A minibinder against a gammaproteobacterial histidine phosphatase family protein

The starting design is a 75-residue minibinder that lays three strands against a histidine phosphatase family protein from Gammaproteobacteria. Nothing here has been tested at the bench: structures and effects on binding alike are computed predictions.

Target sequence: MTDIWLVRHGEAAAAFDQDTDPPLSDLGREQATESAECLSRCVPDDARLLTSPKLRAIQTGEPFAALRKSALDIDRRFIELPSPGALTARKDWIQRVLKGRWSELPESVHDWQHDIVATIQAFQTPTVIFSHFLVINTVAAYMSGEDKVLQCLPANGSVHHLRVDEGSWQWVERGEMLQSV

Starting design: QTAVEKLRALNVDPNEPPTEEAKRVVREILIERLGMSEEEAAAWNPLRVVKMPDGGHIIIIANEAEGKERAIYVK

Backbone model:
């Protein structure tokens, strides 16, 4: 039985126009502090601290890592959904993805999803993972068996606690969700 | 002058790979702040140094032999 905490990164800075790796906004830094307070109440002292390689995820993990006097281990398998290289096409592509189904996406996306699930299944120690919106939706889709990409709307800085026991995955507590628009 | 003070003085560009000078300073930080031996610090390759608005730095390092990457904040 292994406890996992998935954290969606705080808000990225609003001033970025074409930055592929923006830092957190001021609000995002506040959200990171709030995430650390949440994690401090429930995460055991021996937990591993993993992060996506993206700066906004690293920065979200920083306050909690500081409380633990620890570094963050980067695990590239928890990066956000791979997107086309051209920045000009990314917004249209992501909007189509969010409205669609996982089964209709390319094999590279399925490989990315399988890596996430297999990695979480293999953890043998409590683990905190600072990551992204669609990584959380990948986990939610795996647990529900539903094919829609949007399983949930995790808020920036939200902490989602799941428990894995020999292939049985259960949400212990879901984090804050965005309001549907 | 501490290694962190040297790093601050270098005024690194987060959008470029670290210079060889910046890499040497990062390894000094690994020794001074993290207690690594020179041999341990030499095993880590600095990949990125990002200056933060508060004047601190996020440092991303990799150990190819062990297949590991880490992020460290210093101020």
């Amino acid at each position: 039985m292994t406890d996992i905490w998935l954290v969606r990164h705080g808000e990225a800075a609003a001033a970025f126009d074409q930055d592929t790796d923006p830092p957190l906004s001021d609000l995002g830094r506040e959200q990171a502090t709030e995430s650390a307070e949440c994690l401090s109440r429930c995460v055991p002292d021996d937990a591993r601290l993993l992060t996506s390689p993206k700066l906004r995820a690293i920065q979200t993990g920083e306050p909690f890592a500081a409380l633990r006097k620890s570094a963050l281990d980067i695990d590239r398998r928890f990066i956000e959904l791979p997107s086309p290289g051209a920045l000009t096409a990314r917004k249209d592509w992501i909007q189509r993805v969010l409205k669609g189904r996982w089964s209709e996406l390319p094999e590279s996306v399925h490989d990315w999803q399988h890596d996430i699930v297999a990695t979480i299944q293999a953890f043998q120690t409590p683990t905190v993972i600072f990551s992204h919106f669609l990584v959380i939706n990948t986990v939610a889709a795996y647990m529900s068996g539903e094919d829609k990409v949007l399983q949930c709307l995790p808020a920036n800085g939200s902490v989602h606690h799941l428990r894995v026991d020999e292939g049985s995955w259960q949400w212990v507590e879901r984090g804050e969700m965005l309001q549907s628009v | 002058q501490t290694a962190v003070e040297k790093l601050r003085a270098l005024n690194v560009d987060p959008n470029e790979p670290p210079t060889e000078e910046a890499k040497r300073v990062v390894r000094e930080i690994l020794i001074e702040r993290l207690g690594m031996s020179e041999e341990e610090a030499a095993a880590w390759n600095p990949l990125r140094v990002v200056k933060m608005p508060d004047g601190g730095h996020i440092i991303i390092i990799a150990n190819e032999a062990e297949g590991k990457e880490r992020a460290i904040y210093v101020k």

The binder's third strand pairs with a target strand through backbone hydrogen bonds, from binder E69 to target I74 and from binder A71 to target L72. Beside this pairing, binder V50, M52, I58, I60, A71 and Y73 cover a helical surface formed by target L55, I58, Q59 and E62. Salt bridges join binder R48, E69 and R70 to target D21, R76 and D73, respectively. Each trial mutates the best binder so far, called the parent sequence, and is compared with it.

Trial 1 changes M to E at position 52 and I to Y at position 72. The binder with these mutations is predicted to outbind the parent sequence by a wide margin. On the first strand, M52 only rests against target Q59, whereas E52 hydrogen-bonds to it and forms a salt bridge with target R29. On the third strand, Y72 lies against target A71, which the smaller isoleucine scarcely reaches. Better polar matching and fuller packing plausibly outweigh a lost contact between binder I60 and target I58, though the contributions of the mutations cannot be separated. Both are carried forward.

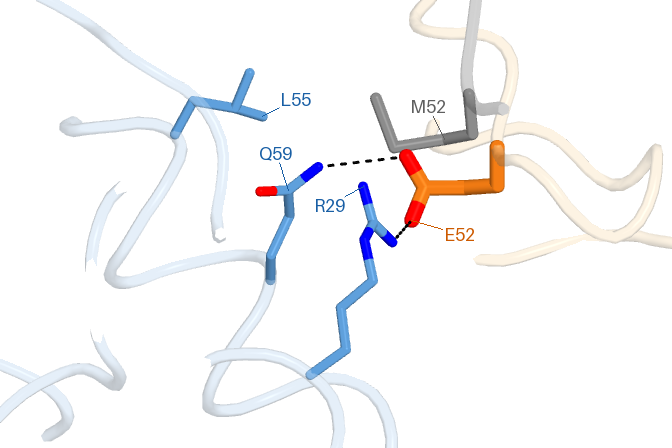
M to E at position 52 near target R29, L55 and Q59, with the old side chain in gray, the new one in orange and target residues in blue. Throughout, dashed lines are the polar contacts of just the one model drawn; a bond that most other predictions lack is treated as absent in the text.

Trial 2 changes I to R at position 58, E to G at position 69 and R to L at position 70. Should the binder carry these mutations, its predicted affinity will fall sharply. In the parent, binder I58 on the second strand sits against target I58 and E62, while E69 and R70 pair with target R76 and D73. The variant cannot be placed reliably, perhaps because it removes both of those charges and brings another up against a hydrophobic side chain.

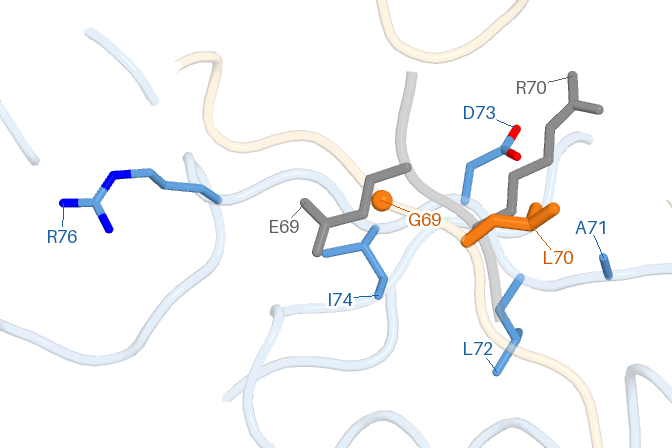
R to L at position 70 and E to G at position 69, with target A71, L72, D73, I74 and R76.

In trial 3, the mutations are R to E at position 48, E to Q at position 52 and E to H at position 69. In the model, they appear to impair binding severely, and no dependable bound arrangement emerges. Glutamate at position 48 would face the like charge of target D21, while glutamine and a mostly neutral histidine are unlikely to replace the salt bridges to target R29 and R76.

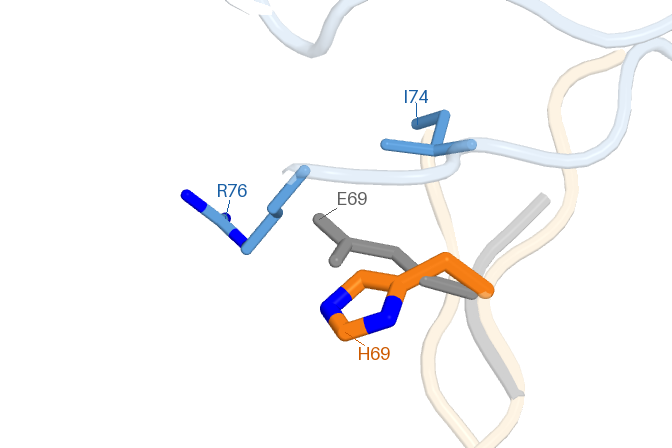
E to H at position 69, overlaid on the parent's pose beside target I74 and R76.

Trial 4 changes R to I at position 48, E to A at position 69 and Y to K at position 72. This binder is expected to fall far short of the parent sequence. Its placement is uncertain, but neither isoleucine nor alanine can maintain the charge pairs with target D21 and R76, and lysine lacks the ring that lies against target A71.

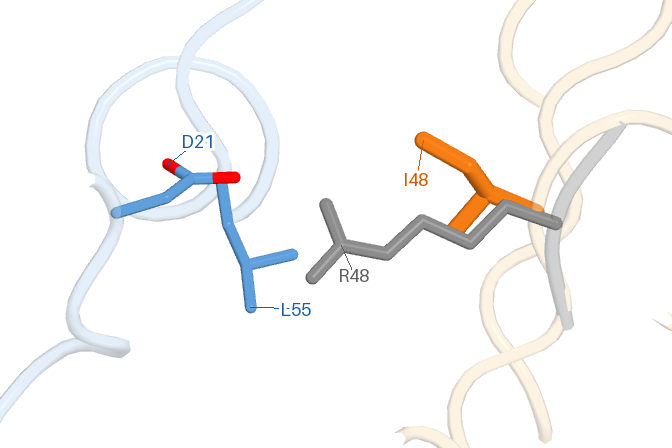
R to I at position 48, overlaid on the parent's pose beside target D21 and L55.

Trial 5 introduces R to P at position 48, P to L at position 53 and I to A at position 58. With these in place, computed affinity drops steeply, and the model settles on no clear complex. Proline removes the charge facing target D21 and may distort the first strand. The parent's loop residue P53 leans on target R29, so leucine could loosen that region, while alanine offers less surface to target I58 and E62.

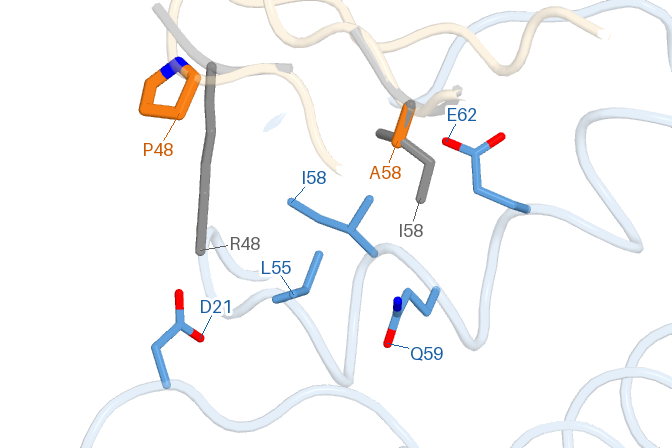
I to A at position 58 and R to P at position 48, superposed on the parent's pose with target D21, L55, I58, Q59 and E62.

Trial 6 pairs R to Q at position 48 with P to T at position 53. The pair appears to weaken modelled binding greatly, leaving the binder's position unresolved. Glutamine can donate hydrogen bonds but has no charge to offer target D21, and threonine replaces the rigid ring beside target R29. Either loss could be responsible.

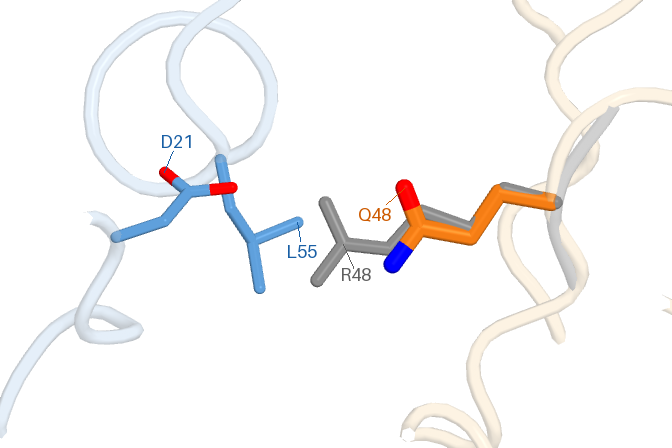
R to Q at position 48, superposed on the parent's pose with target D21 and L55.

Trial 7 changes R to K at position 48, E to M at position 52 and Y to I at position 72. The resulting binder is predicted to underperform the parent sequence markedly. Positions 52 and 72 revert to their starting residues, so M52 touches target Q59 without bridging to target R29, and I72 only grazes target E62 and A71. K48 keeps the positive charge yet finds no lasting partner, possibly because lysine is shorter than arginine. Binder A71 regains contact with target I58, which evidently does not compensate.

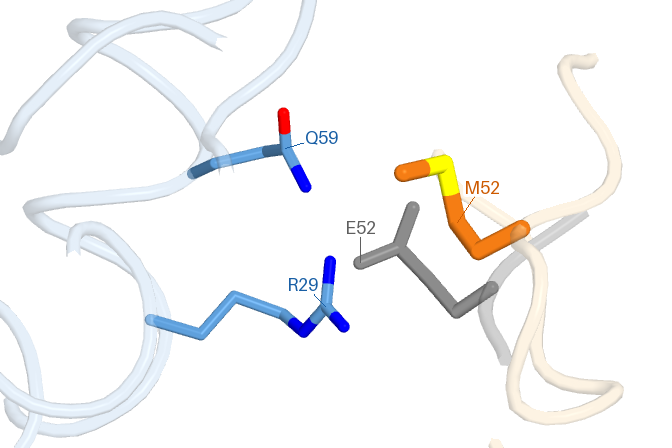
E to M at position 52, with target R29 and Q59.

Trial 8 combines R to K at position 48 and E to M at position 52 with Y to F at position 72. Should the binder carry this set, its affinity is expected to fall a long way. F72 preserves the contact with target A71, and binder I58 and A71 gain contacts with target Q59 and I58, respectively. However, K48 only brushes target D21, and target R29 loses both its salt bridge and its contact with binder P53. Packing seems a poor substitute for the charge pairs.

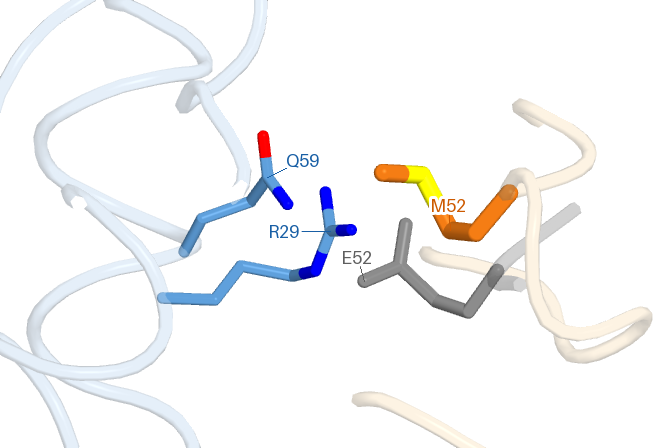
Target R29 and Q59 beside the mutation of E to M at position 52.

In trial 9, the third strand receives E to N at position 69, R to K at position 70 and A to L at position 71. These appear to impair predicted binding heavily, and no trustworthy complex is found. Asparagine gives up the charge facing target R76, and lysine may engage target D73 less well than arginine. Leucine may also crowd the space where binder A71 bonds to the backbone of target L72.

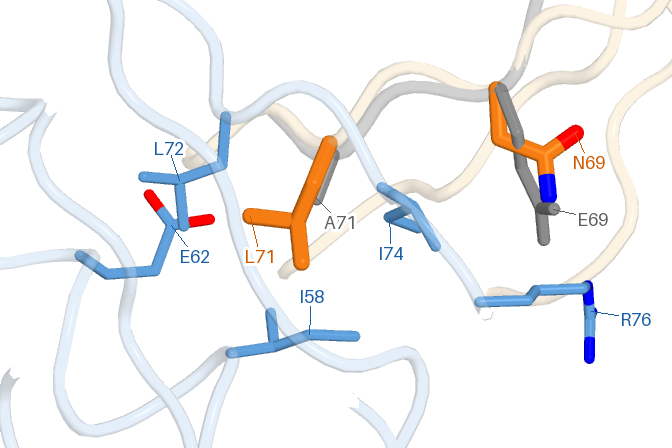
E to N at position 69 and A to L at position 71, laid onto the parent's pose with target I58, E62, L72, I74 and R76.

Trial 10 changes P to Q at position 53 and E to K at position 69. The variant is computed to bind far more weakly than the parent sequence, with no well-defined orientation. Lysine would turn the attraction to target R76 into repulsion, and glutamine removes the proline that rests on target R29.

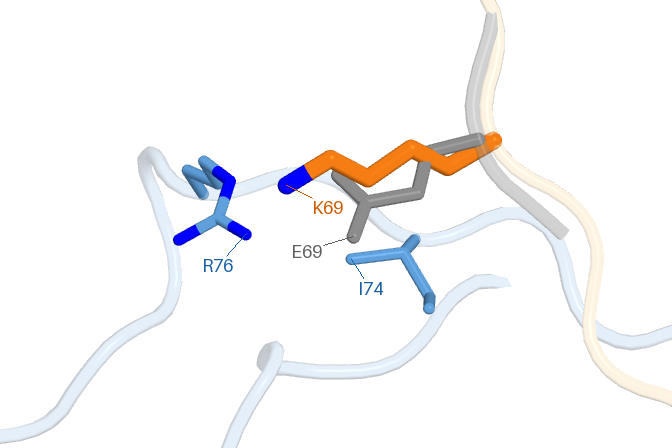
E to K at position 69, laid onto the parent's pose with target I74 and R76.

Trial 11 changes R to A at position 48 and V to G at position 50. If the binder takes both, its modelled affinity declines sharply. The first strand loses the side chains that meet target D21 and L55, and glycine may make the strand itself less stable. This remains an inference, since the variant has no reliable placement.

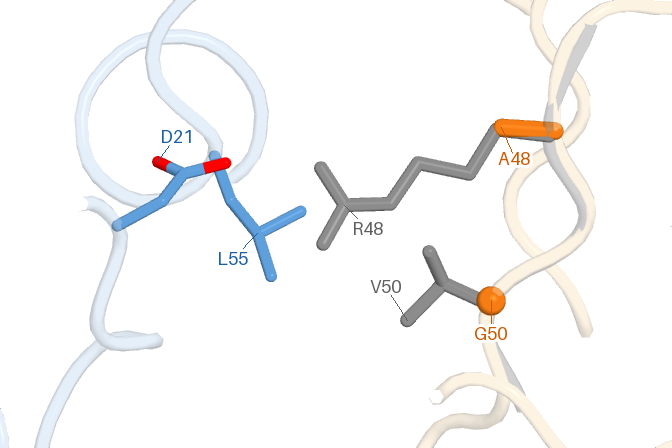
R to A at position 48 and V to G at position 50, overlaid on the parent's pose near target D21 and L55.

Trial 12 introduces E to W at position 52 and Y to W at position 72. Together they appear to reduce predicted binding considerably. W52 lies against target R29 and Q59, W72 reaches target S70 as well as A71, and binder I58 adds contact with target Q59. Yet the salt bridge and hydrogen bond of E52 are gone, suggesting that bulk does not replace polar complementarity here.

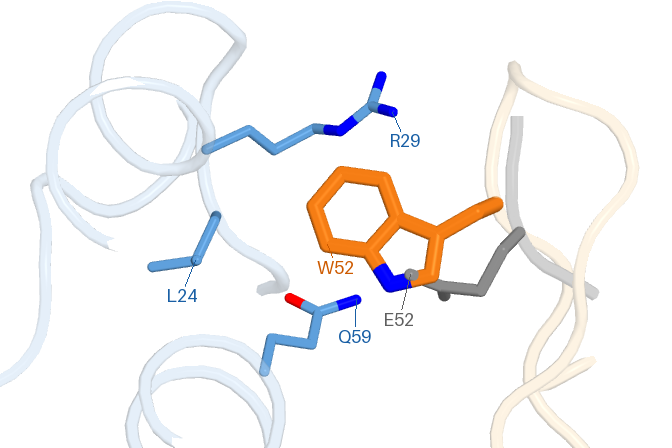
E to W at position 52, with target L24, R29 and Q59.

Trial 13 changes E to Y at position 52, A to G at position 71 and Y to M at position 72. This binder is predicted to trail the parent sequence by a large margin. Y52 meets target P23 instead of R29 and Q59, and binder P53 also parts from target R29. G71 keeps the backbone bond to target L72, M72 still touches target A71, and binder L34 gains contact with target S70. The losses around target R29 are a plausible cause, as is the flexibility of glycine within a strand.

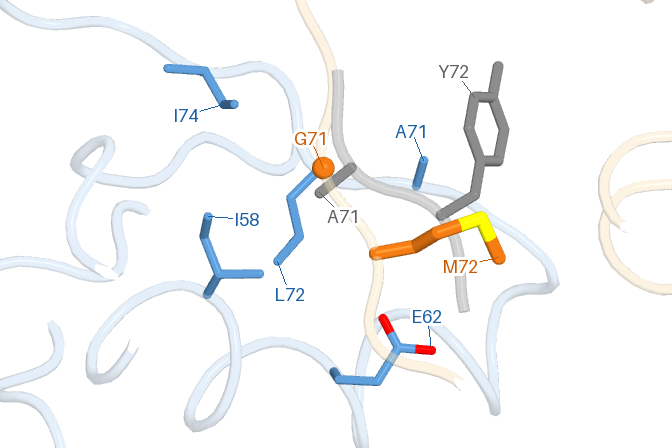
A to G at position 71 and Y to M at position 72, with target I58, E62, A71, L72 and I74.

Trial 14 brings together R to F at position 48, E to Q at position 52 and E to V at position 69. Should the binder carry them, its computed affinity will be much lower. Valine generally suits a strand, but none of the new residues can form the parent's salt bridges with target D21, R29 and R76, which may be why no convincing complex emerges.

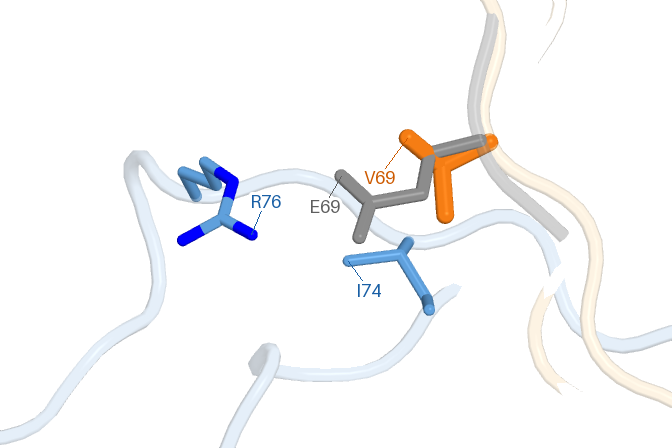
E to V at position 69, superposed on the parent's pose near target I74 and R76.

Trial 15 changes R to H at position 48 and A to I at position 71. In the model, these appear to impair binding greatly, and the binder's placement becomes uncertain. Histidine is probably too short and too weakly charged to replace arginine at target D21. Isoleucine, like leucine before it, may be too large to let the backbone pair with target L72.

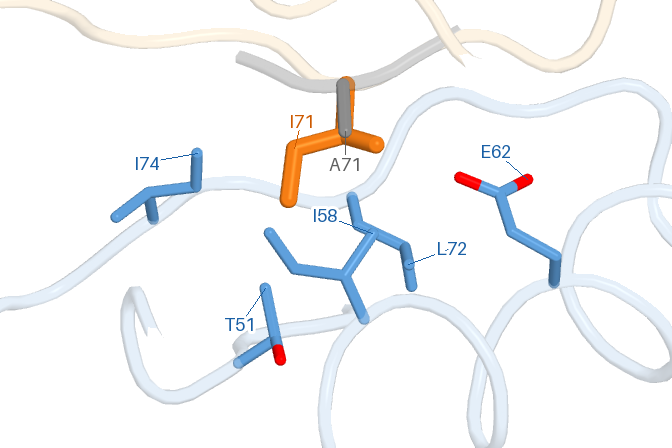
A to I at position 71, laid onto the parent's pose among target T51, I58, E62, L72 and I74.

Trial 16 changes E to M at position 52 and Y to R at position 72. The binder with this pair is expected to underperform the parent sequence substantially. R72 maintains contact with target A71, and binder A71 picks up target I58, but M52 again trades the polar bonds to target R29 and Q59 for simple contact with the latter. Since R48 is intact, the result points to the combination of E52 and Y72, without separating them. The parent remains the sequence from trial 1.

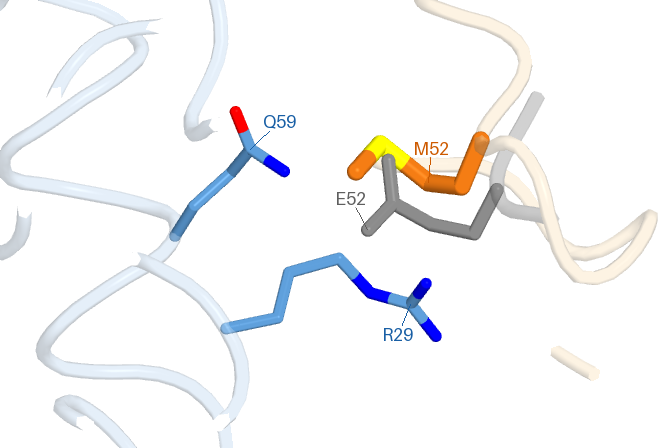
E to M at position 52, alongside target R29 and Q59.

Trial 17 changes T to S at position 2, E to A at position 16 and R to H at position 33. Should the binder carry these mutations, its predicted affinity will rise. Positions 2 and 16 lie in loops and position 33 in the second helix. None touches the target consistently before or after mutation, so the contacts do not explain the gain. All three are retained.

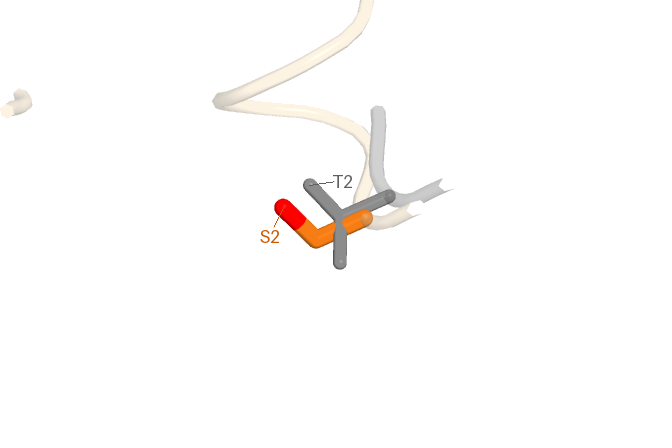
T to S at position 2, with no target residue near enough to be drawn.

The best design overall combines the mutations of trials 1 and 17. Its interface is modelled with confidence, and it is predicted to bind far better than the starting design.

Final design: QSAVEKLRALNVDPNAPPTEEAKRVVREILIEHLGMSEEEAAAWNPLRVVKEPDGGHIIIIANEAEGKERAYYVK

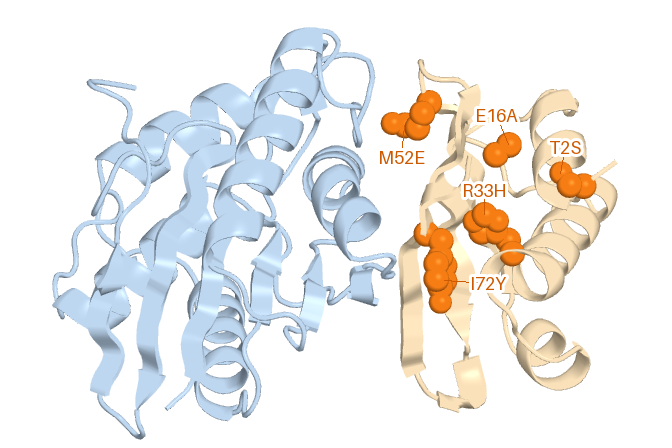
The final complex, with the target in pale blue, the binder in pale orange and side chains that differ from the start as orange spheres.

For this target, the predictions favor a binder that pairs a strand with target L72 and I74 and surrounds that pairing with matched charges. These are arginine at position 48 for target D21, glutamate at 52 for target R29 and Q59, glutamate at 69 for target R76, and arginine at 70 for target D73. The favored packing comes from binder V50, I58 and Y73 on the target's helical surface, P53 against target R29 and Y72 against target A71, with a small alanine at binder position 71.

The predictions argue against neutralizing or reversing those charges, trading them for bulk, replacing the arginines with lysine, enlarging position 71, or putting glycine or proline into the contacting strands. Because every trial changes several residues, these preferences are inferred from recurring patterns and are not established for any single position.